# Side-chain substitutions in a minibinder against an IPExxxVDY family protein

The site on this IPExxxVDY family protein from Bacteroidota posed a mixed chemical problem. Aromatic rings, which favor burial, lay beside arginines and asparagines, which need water or polar partners. A 75-residue helical binder had to accommodate both.

Target sequence: MKKKNQKLYYQPEPDFHLIGIASHENDYRLSWALNKKLLVNFIRSENLEIKDLKKNSVSFFSVFSTDDEQEDIRLILISNRCDNGFLIEELKNIDYFLRIPGFFDDRVLKELQKKIKELNSVIAVMLIEPQKLASWQKLVF

Starting binder: SSSEEKKAAKIIDLVENDIEAALEVIKEMKESEDIDEDMLFMGYQELKVVKKKGKGDEELVDEAIEIAEEIKEKI

Predicted complex (target, then binder):
Amino acid sequence: MKKKNQKLYYQPEPDFHLIGIASHENDYRLSWALNKKLLVNFIRSENLEIKDLKKNSVSFFSVFSTDDEQEDIRLILISNRCDNGFLIEELKNIDYFLRIPGFFDDRVLKELQKKIKELNSVIAVMLIEPQKLASWQKLVF
Amino acid sequence: SSSEEKKAAKIIDLVENDIEAALEVIKEMKESEDIDEDMLFMGYQELKVVKKKGKGDEELVDEAIEIAEEIKEKI
Repeated sequence: MKKKNQKLYYQPEPDFHLIGIASHENDYRLSWALNKKLLVNFIRSENLEIKDLKKNSVSFFSVFSTDDEQEDIRLILISNRCDNGFLIEELKNIDYFLRIPGFFDDRVLKELQKKIKELNSVIAVMLIEPQKLASWQKLVF
Repeated sequence: SSSEEKKAAKIIDLVENDIEAALEVIKEMKESEDIDEDMLFMGYQELKVVKKKGKGDEELVDEAIEIAEEIKEKI
């Protein structure tokens, strides 16, 4: 019986962890609180631009990233809200996403959730499985 | 949030287009009894963006960052 050498057809899957943050704070205030609490340095990056060709409209979502020299260790804070819409529409109760490199282990993720939850300005923190989101690719940029 | 954020967002335009005016606003903020925290946080972030991009007068940008950091320490 011939043993088949299978090429693995790799389908793109998210290689990041995702924390959802519910907070009434604006992005500048939240990023400052996270910098202090997590001892990191979020700096405003270019907005995420999402084009809706059917409506001929463009939506902008704020983005902050840590100033790490290596891109693969950066944390990314992404607004889920714009003027009149959401980036991830199935998660309207989430105000911000924190995108975390996939090599961070569960202990680090739990510590991050605990520290973020301790902020007075944070209502809720939840770990989100990005592969369960219909449009998780919007969070890869 | 909308009205207060719009007033504070003026500092972003100053940092991008008139660093001398931005520096003056931050210096005045340092002496103020009531610090507009939204303006401080927005200005600080834009100063770091401009510095990272290497835009504008680096000496004035650095001075503005130092003053903004001093204000942050006391709030």

All structures and outcomes were computed, not measured in an assay. Each step made one substitution in the binder, starting from the best design so far.

## 1. Glutamate 46 to leucine

Relative to the starting design, glutamate 46 to leucine was predicted to disfavor complex formation. The glutamate, in helix 3, had only grazed target Arg44, and the variant could not be placed reliably. Negative charge near that arginine may have mattered despite the sparse contact.

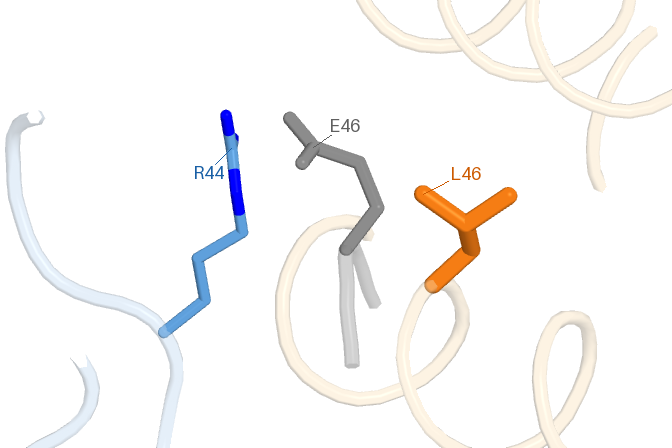
Glutamate 46 to leucine near target Arg44, with the old side chain gray, the new one orange and the target blue. Dashes in these pictures mark polar contacts in a single prediction; the description keeps to bonds found in a majority of the models.

## 2. Methionine 42 to glutamine

Modelling methionine 42 to glutamine suggested poorer binding. The methionine, in helix 3, had rested against target Tyr28, whereas the variant had no dependable pose. A polar amide was probably a poorer cover for the ring.

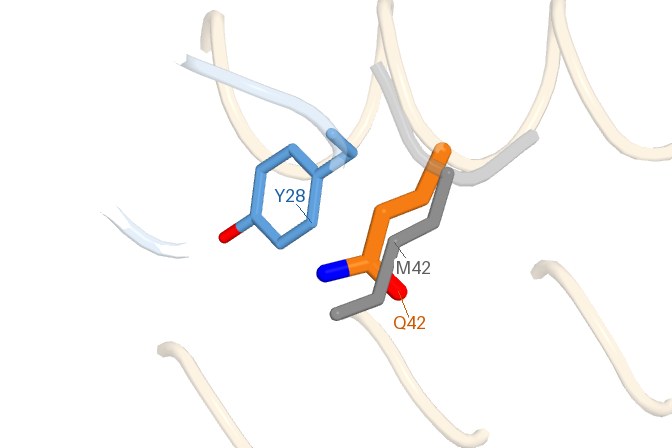
Methionine 42 to glutamine beside target Tyr28.

## 3. Glutamine 45 to isoleucine

With glutamine 45 changed to isoleucine, the binder was predicted to bind more weakly. From helix 3, the glutamine had contacted target Tyr28 and Phe64 and hydrogen-bonded to the backbone of Phe42 and Arg44. The variant's placement was uncertain. Isoleucine, shorter and branched near its backbone, may have fitted this space poorly.

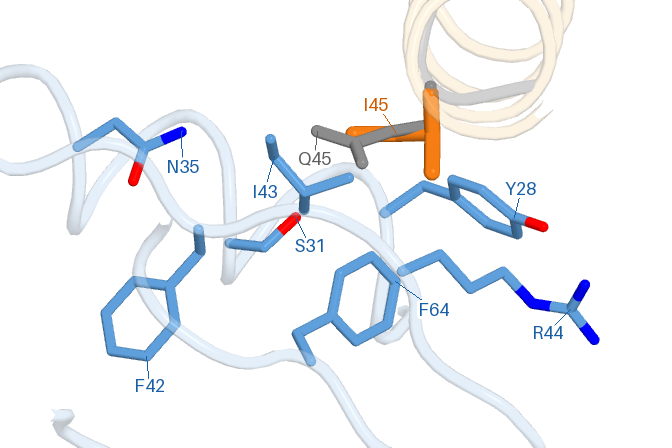
Glutamine 45 to isoleucine among target Tyr28, Phe42, Arg44 and Phe64.

## 4. Glutamate 37 to aspartate

Computed binding moved downward after glutamate 37 to aspartate. The glutamate, in helix 3, had formed a salt bridge with target Arg29, and no reliable complex emerged with aspartate. Because the charge was retained, the shorter reach was a plausible cause.

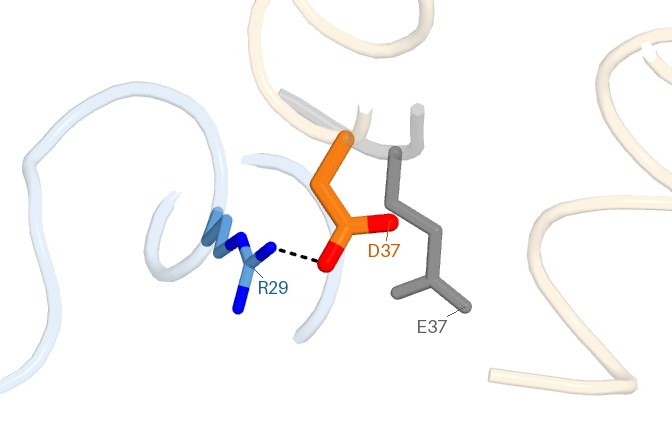
Glutamate 37 to aspartate beside target Arg29.

## 5. Lysine 7 to leucine

The lysine 7 to leucine variant was the stronger predicted binder and was carried forward. Neither residue at this helix 1 position touched the target consistently, so the effect was presumably indirect. Binder Glu46 gained a hydrogen bond to target Tyr28, while binder Glu5 lost one to target Asn26 and approached the like-charged Asp83.

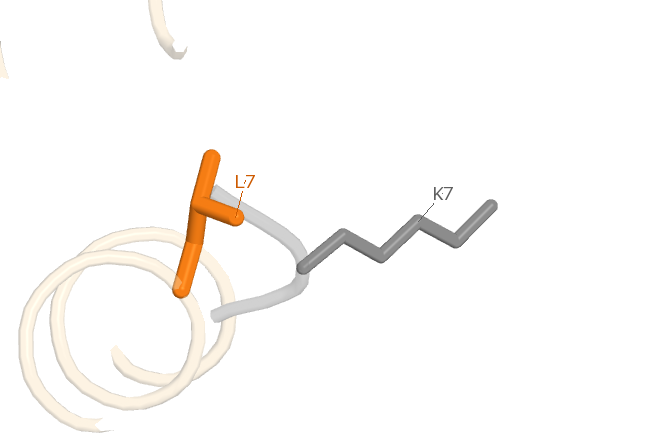
Lysine 7 to leucine, with no target residue close enough to draw.

## 6. Lysine 48 to glutamine

Against the best design so far, lysine 48 to glutamine appeared to strongly disfavor the modelled complex. The helix 3 lysine had hydrogen-bonded to target Asn41 and the Phe42 backbone while lying against Ile43. The variant lacked a trustworthy pose, perhaps because a shorter, neutral side chain could not serve all three partners.

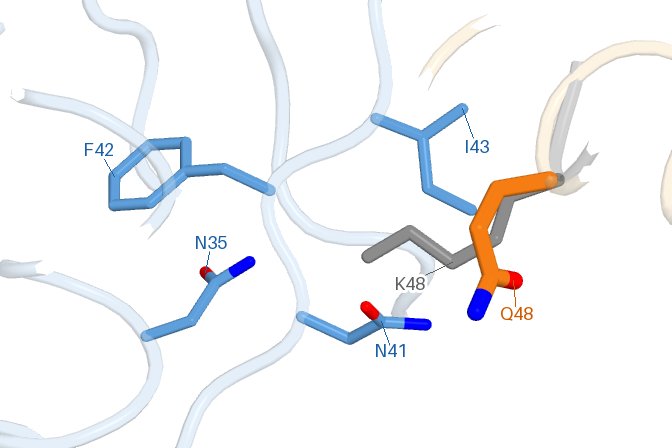
Lysine 48 to glutamine near target Asn41, Phe42 and Ile43.

## 7. Glutamine 45 to methionine

Modelling glutamine 45 to methionine suggested much better binding, and the substitution was kept. Methionine gave up the hydrogen bonds to the target backbone but retained packing against Tyr28, Ile43 and Phe64 and extended it to Arg44. Binder Glu46 also settled against target Tyr28. Taken with step 3, this implied that a long, flexible nonpolar chain suited the position, and that hydrophobicity alone was insufficient.

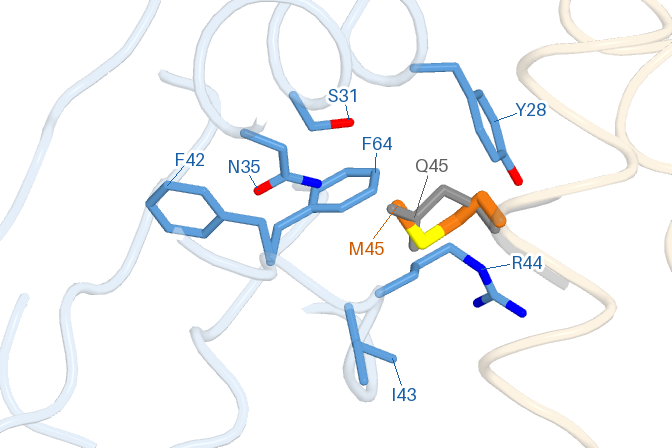
Glutamine 45 to methionine among target Tyr28, Ile43, Arg44 and Phe64.

## 8. Alanine 8 to tryptophan

With alanine 8 changed to tryptophan, the binder was expected to bind far more weakly. The helix 1 alanine had sat against target Tyr28, and the variant could not be positioned with confidence. There was probably no room for an indole ring.

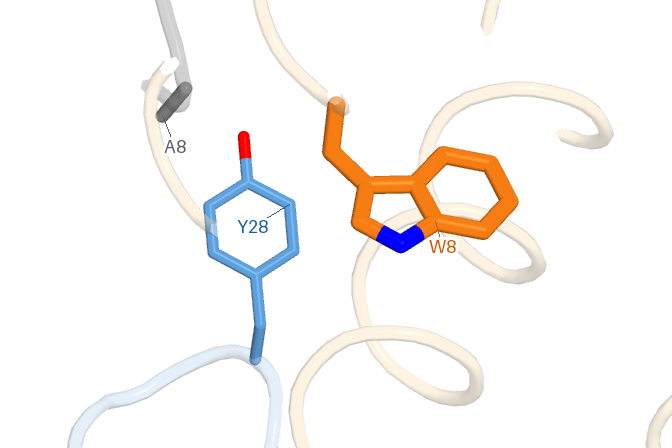
Alanine 8 to tryptophan beside target Tyr28.

## 9. Lysine 52 to arginine

Predicted binding fell sharply after lysine 52 to arginine. The lysine, in helix 3, had lain against target Ile43; the variant's pose was unresolved. The broader guanidinium group may have fitted poorly, although this one contact hardly explained so large a loss.

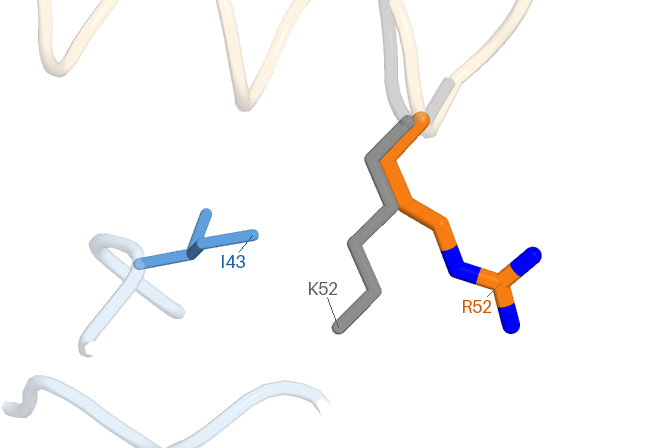
Lysine 52 to arginine beside target Ile43.

## 10. Serine 32 to asparagine

The serine 32 to asparagine variant was a much weaker binder in the prediction. This loop serine had made no persistent contact with the target, yet the variant yielded no credible complex. The contacts offered no explanation.

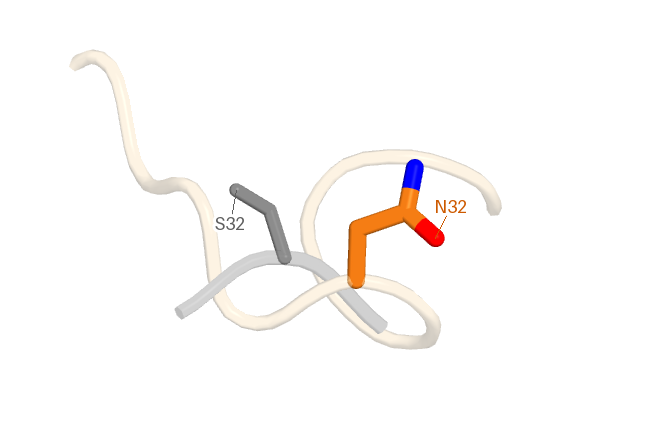
Serine 32 to asparagine, with no target residue within drawing range.

## 11. Methionine 42 to phenylalanine

Methionine 42 to phenylalanine was computed to disfavor complex formation heavily. The methionine had covered target Tyr28, and the variant had no well-defined placement. Although nonpolar, the rigid ring may have been too bulky for that space.

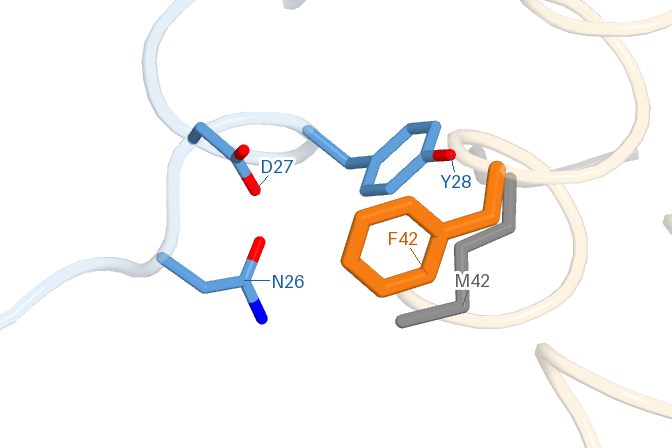
Methionine 42 to phenylalanine near target Asn26, Asp27 and Tyr28.

## 12. Aspartate 38 to glutamine

Modelling aspartate 38 to glutamine suggested far poorer binding. The helix 3 aspartate had formed a salt bridge with target Arg29, which a neutral amide cannot reproduce. Losing that pairing may explain why the variant's pose was unreliable.

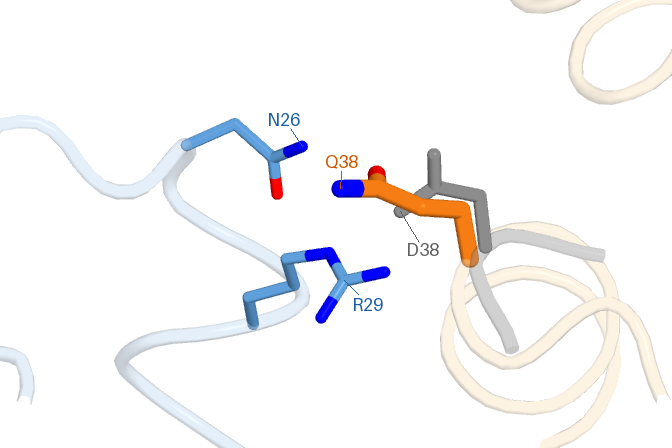
Aspartate 38 to glutamine near target Asn26 and Arg29.

## 13. Lysine 72 to isoleucine

With lysine 72 changed to isoleucine, the binder was predicted to bind much more strongly and became the best design so far. Both helix 4 residues contacted target Trp32, but isoleucine probably covered the indole better, without bringing a charge alongside it. Elsewhere, binder Glu37 gained packing against target Arg29, and binder Lys48 against target Ile43. Binder Asp38 hydrogen-bonded to target Asn26, while binder Glu4 lost its contacts there.

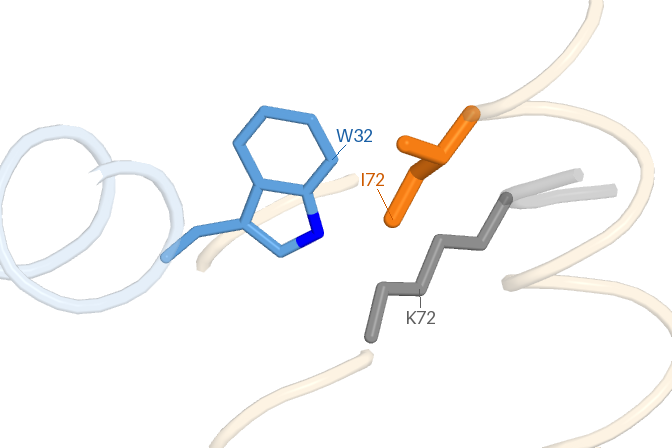
Lysine 72 to isoleucine beside target Trp32.

## 14. Isoleucine 12 to valine

Computed binding dropped steeply after isoleucine 12 to valine. The helix 1 isoleucine had brushed target Tyr28 and Arg44, whereas valine made no consistent contact. Packing was lost between binder Ala8, Glu46 and Lys48 and target Tyr28, Arg44 and Ile43, respectively. New contacts, including a salt bridge from binder Glu73 to target Lys36, did not compensate. The missing carbon may have helped support the surrounding interface.

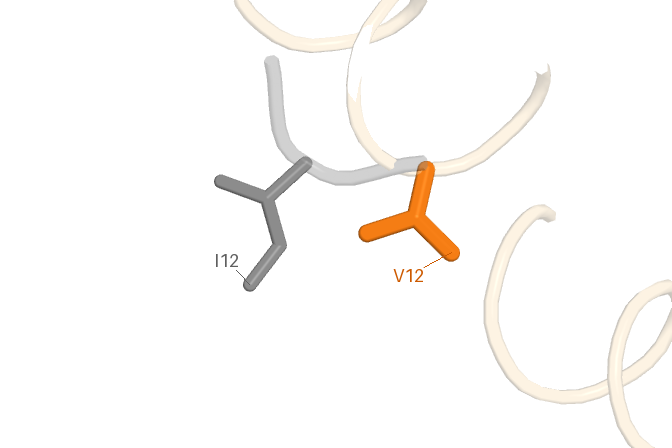
Isoleucine 12 to valine, with the old binder laid onto the new pose and no target residue near enough to draw.

## 15. Glutamate 46 to phenylalanine

The glutamate 46 to phenylalanine variant was by far the weaker predicted binder, and its pose was doubtful. By this stage, the glutamate lay against target Tyr28 and Arg44, hydrogen-bonding to the first and forming a salt bridge with the second. Like leucine in step 1, phenylalanine could supply neither polar interaction, which pointed to a need for the carboxylate.

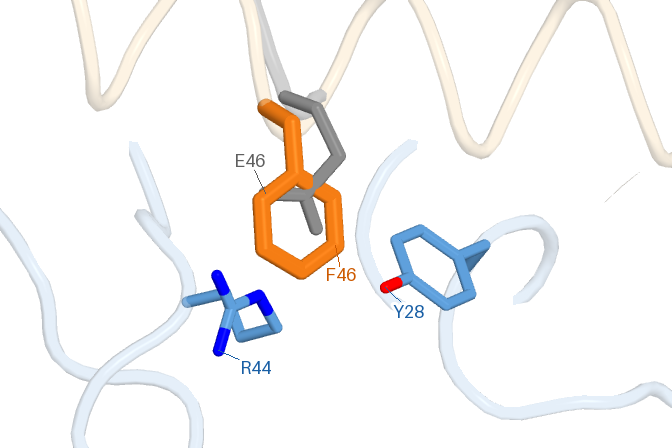
Glutamate 46 to phenylalanine near target Tyr28 and Arg44.

## 16. Methionine 42 to isoleucine

Methionine 42 to isoleucine seemed to leave modelled complex formation essentially unaffected, and methionine was retained. Isoleucine preserved the contact with target Tyr28, although binder Asp38 lost its hydrogen bond to target Asn26. With steps 2 and 11, this suggested a preference for a medium-sized, nonpolar, nonaromatic side chain.

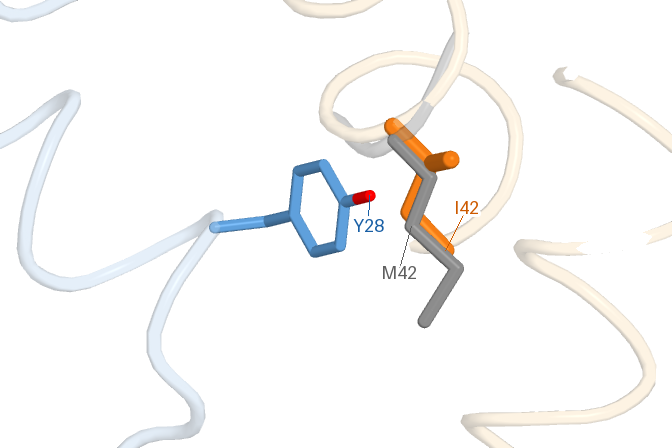
Methionine 42 to isoleucine beside target Tyr28.

## 17. Lysine 48 to leucine

Modelling lysine 48 to leucine suggested much poorer binding, with no dependable pose. Leucine could in principle replace the lysine's packing against target Ile43, but not its hydrogen bond to Asn41. Since glutamine also fared badly, both the lysine's length and its charged tip may have mattered.

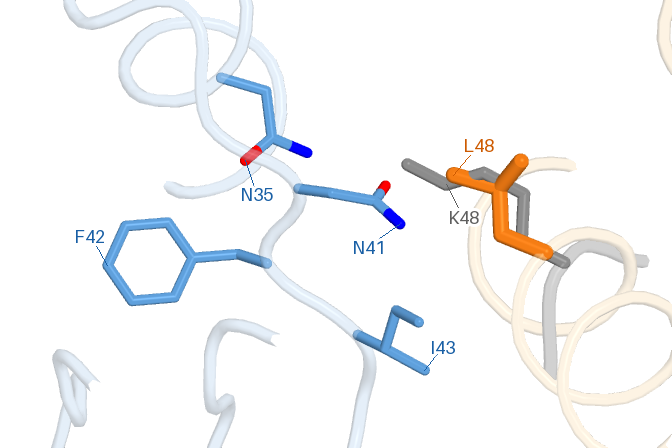
Lysine 48 to leucine near target Asn41, Phe42 and Ile43.

## The final design

The best design combined lysine 7 to leucine, glutamine 45 to methionine and lysine 72 to isoleucine. It was predicted to bind far better than the starting design, with a confidently modelled interface.

Final binder: SSSEEKLAAKIIDLVENDIEAALEVIKEMKESEDIDEDMLFMGYMELKVVKKKGKGDEELVDEAIEIAEEIIEKI

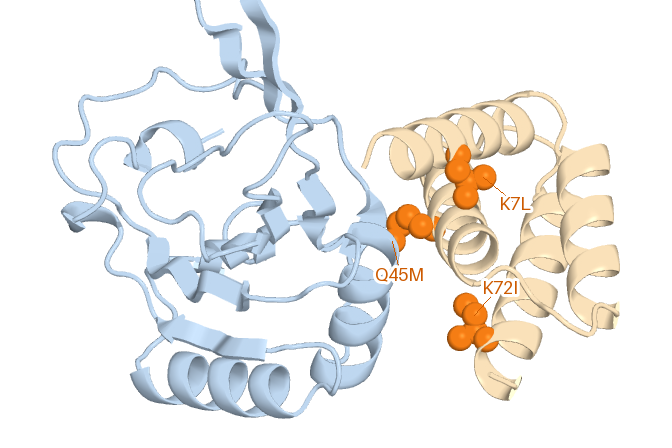
The final complex, with the target pale blue, the binder pale orange and the side chains that differ from the start as orange spheres.

## What this target wants from a binder

The predictions favored nonpolar cover for the target's aromatic residues, supplied largely by helix 3. Binder position 45 did best with methionine against target Tyr28, Ile43, Arg44 and Phe64. Target Tyr28 also suited methionine or isoleucine at binder position 42 and a small alanine at 8. Target Trp32 favored isoleucine over lysine at 72, alongside binder Phe41 and Tyr44, which were not varied.

Around this packing, the predictions favored specific polar partners: binder Glu37 and Asp38 for target Arg29, binder Glu46 for target Tyr28 and Arg44, and binder Lys48 for target Asn41. Binder Leu7, Ile12 and Ser32 were preferred despite little or no direct contact.

The changes to avoid, by these predictions, were bulky rings at binder positions 8 and 42, a polar amide at 42, isoleucine at 45, and loss of charge at 38, 46 or 48. Even conservative substitutions at 12, 37 and 52 lowered predicted binding, suggesting that length and shape mattered as well as chemical class.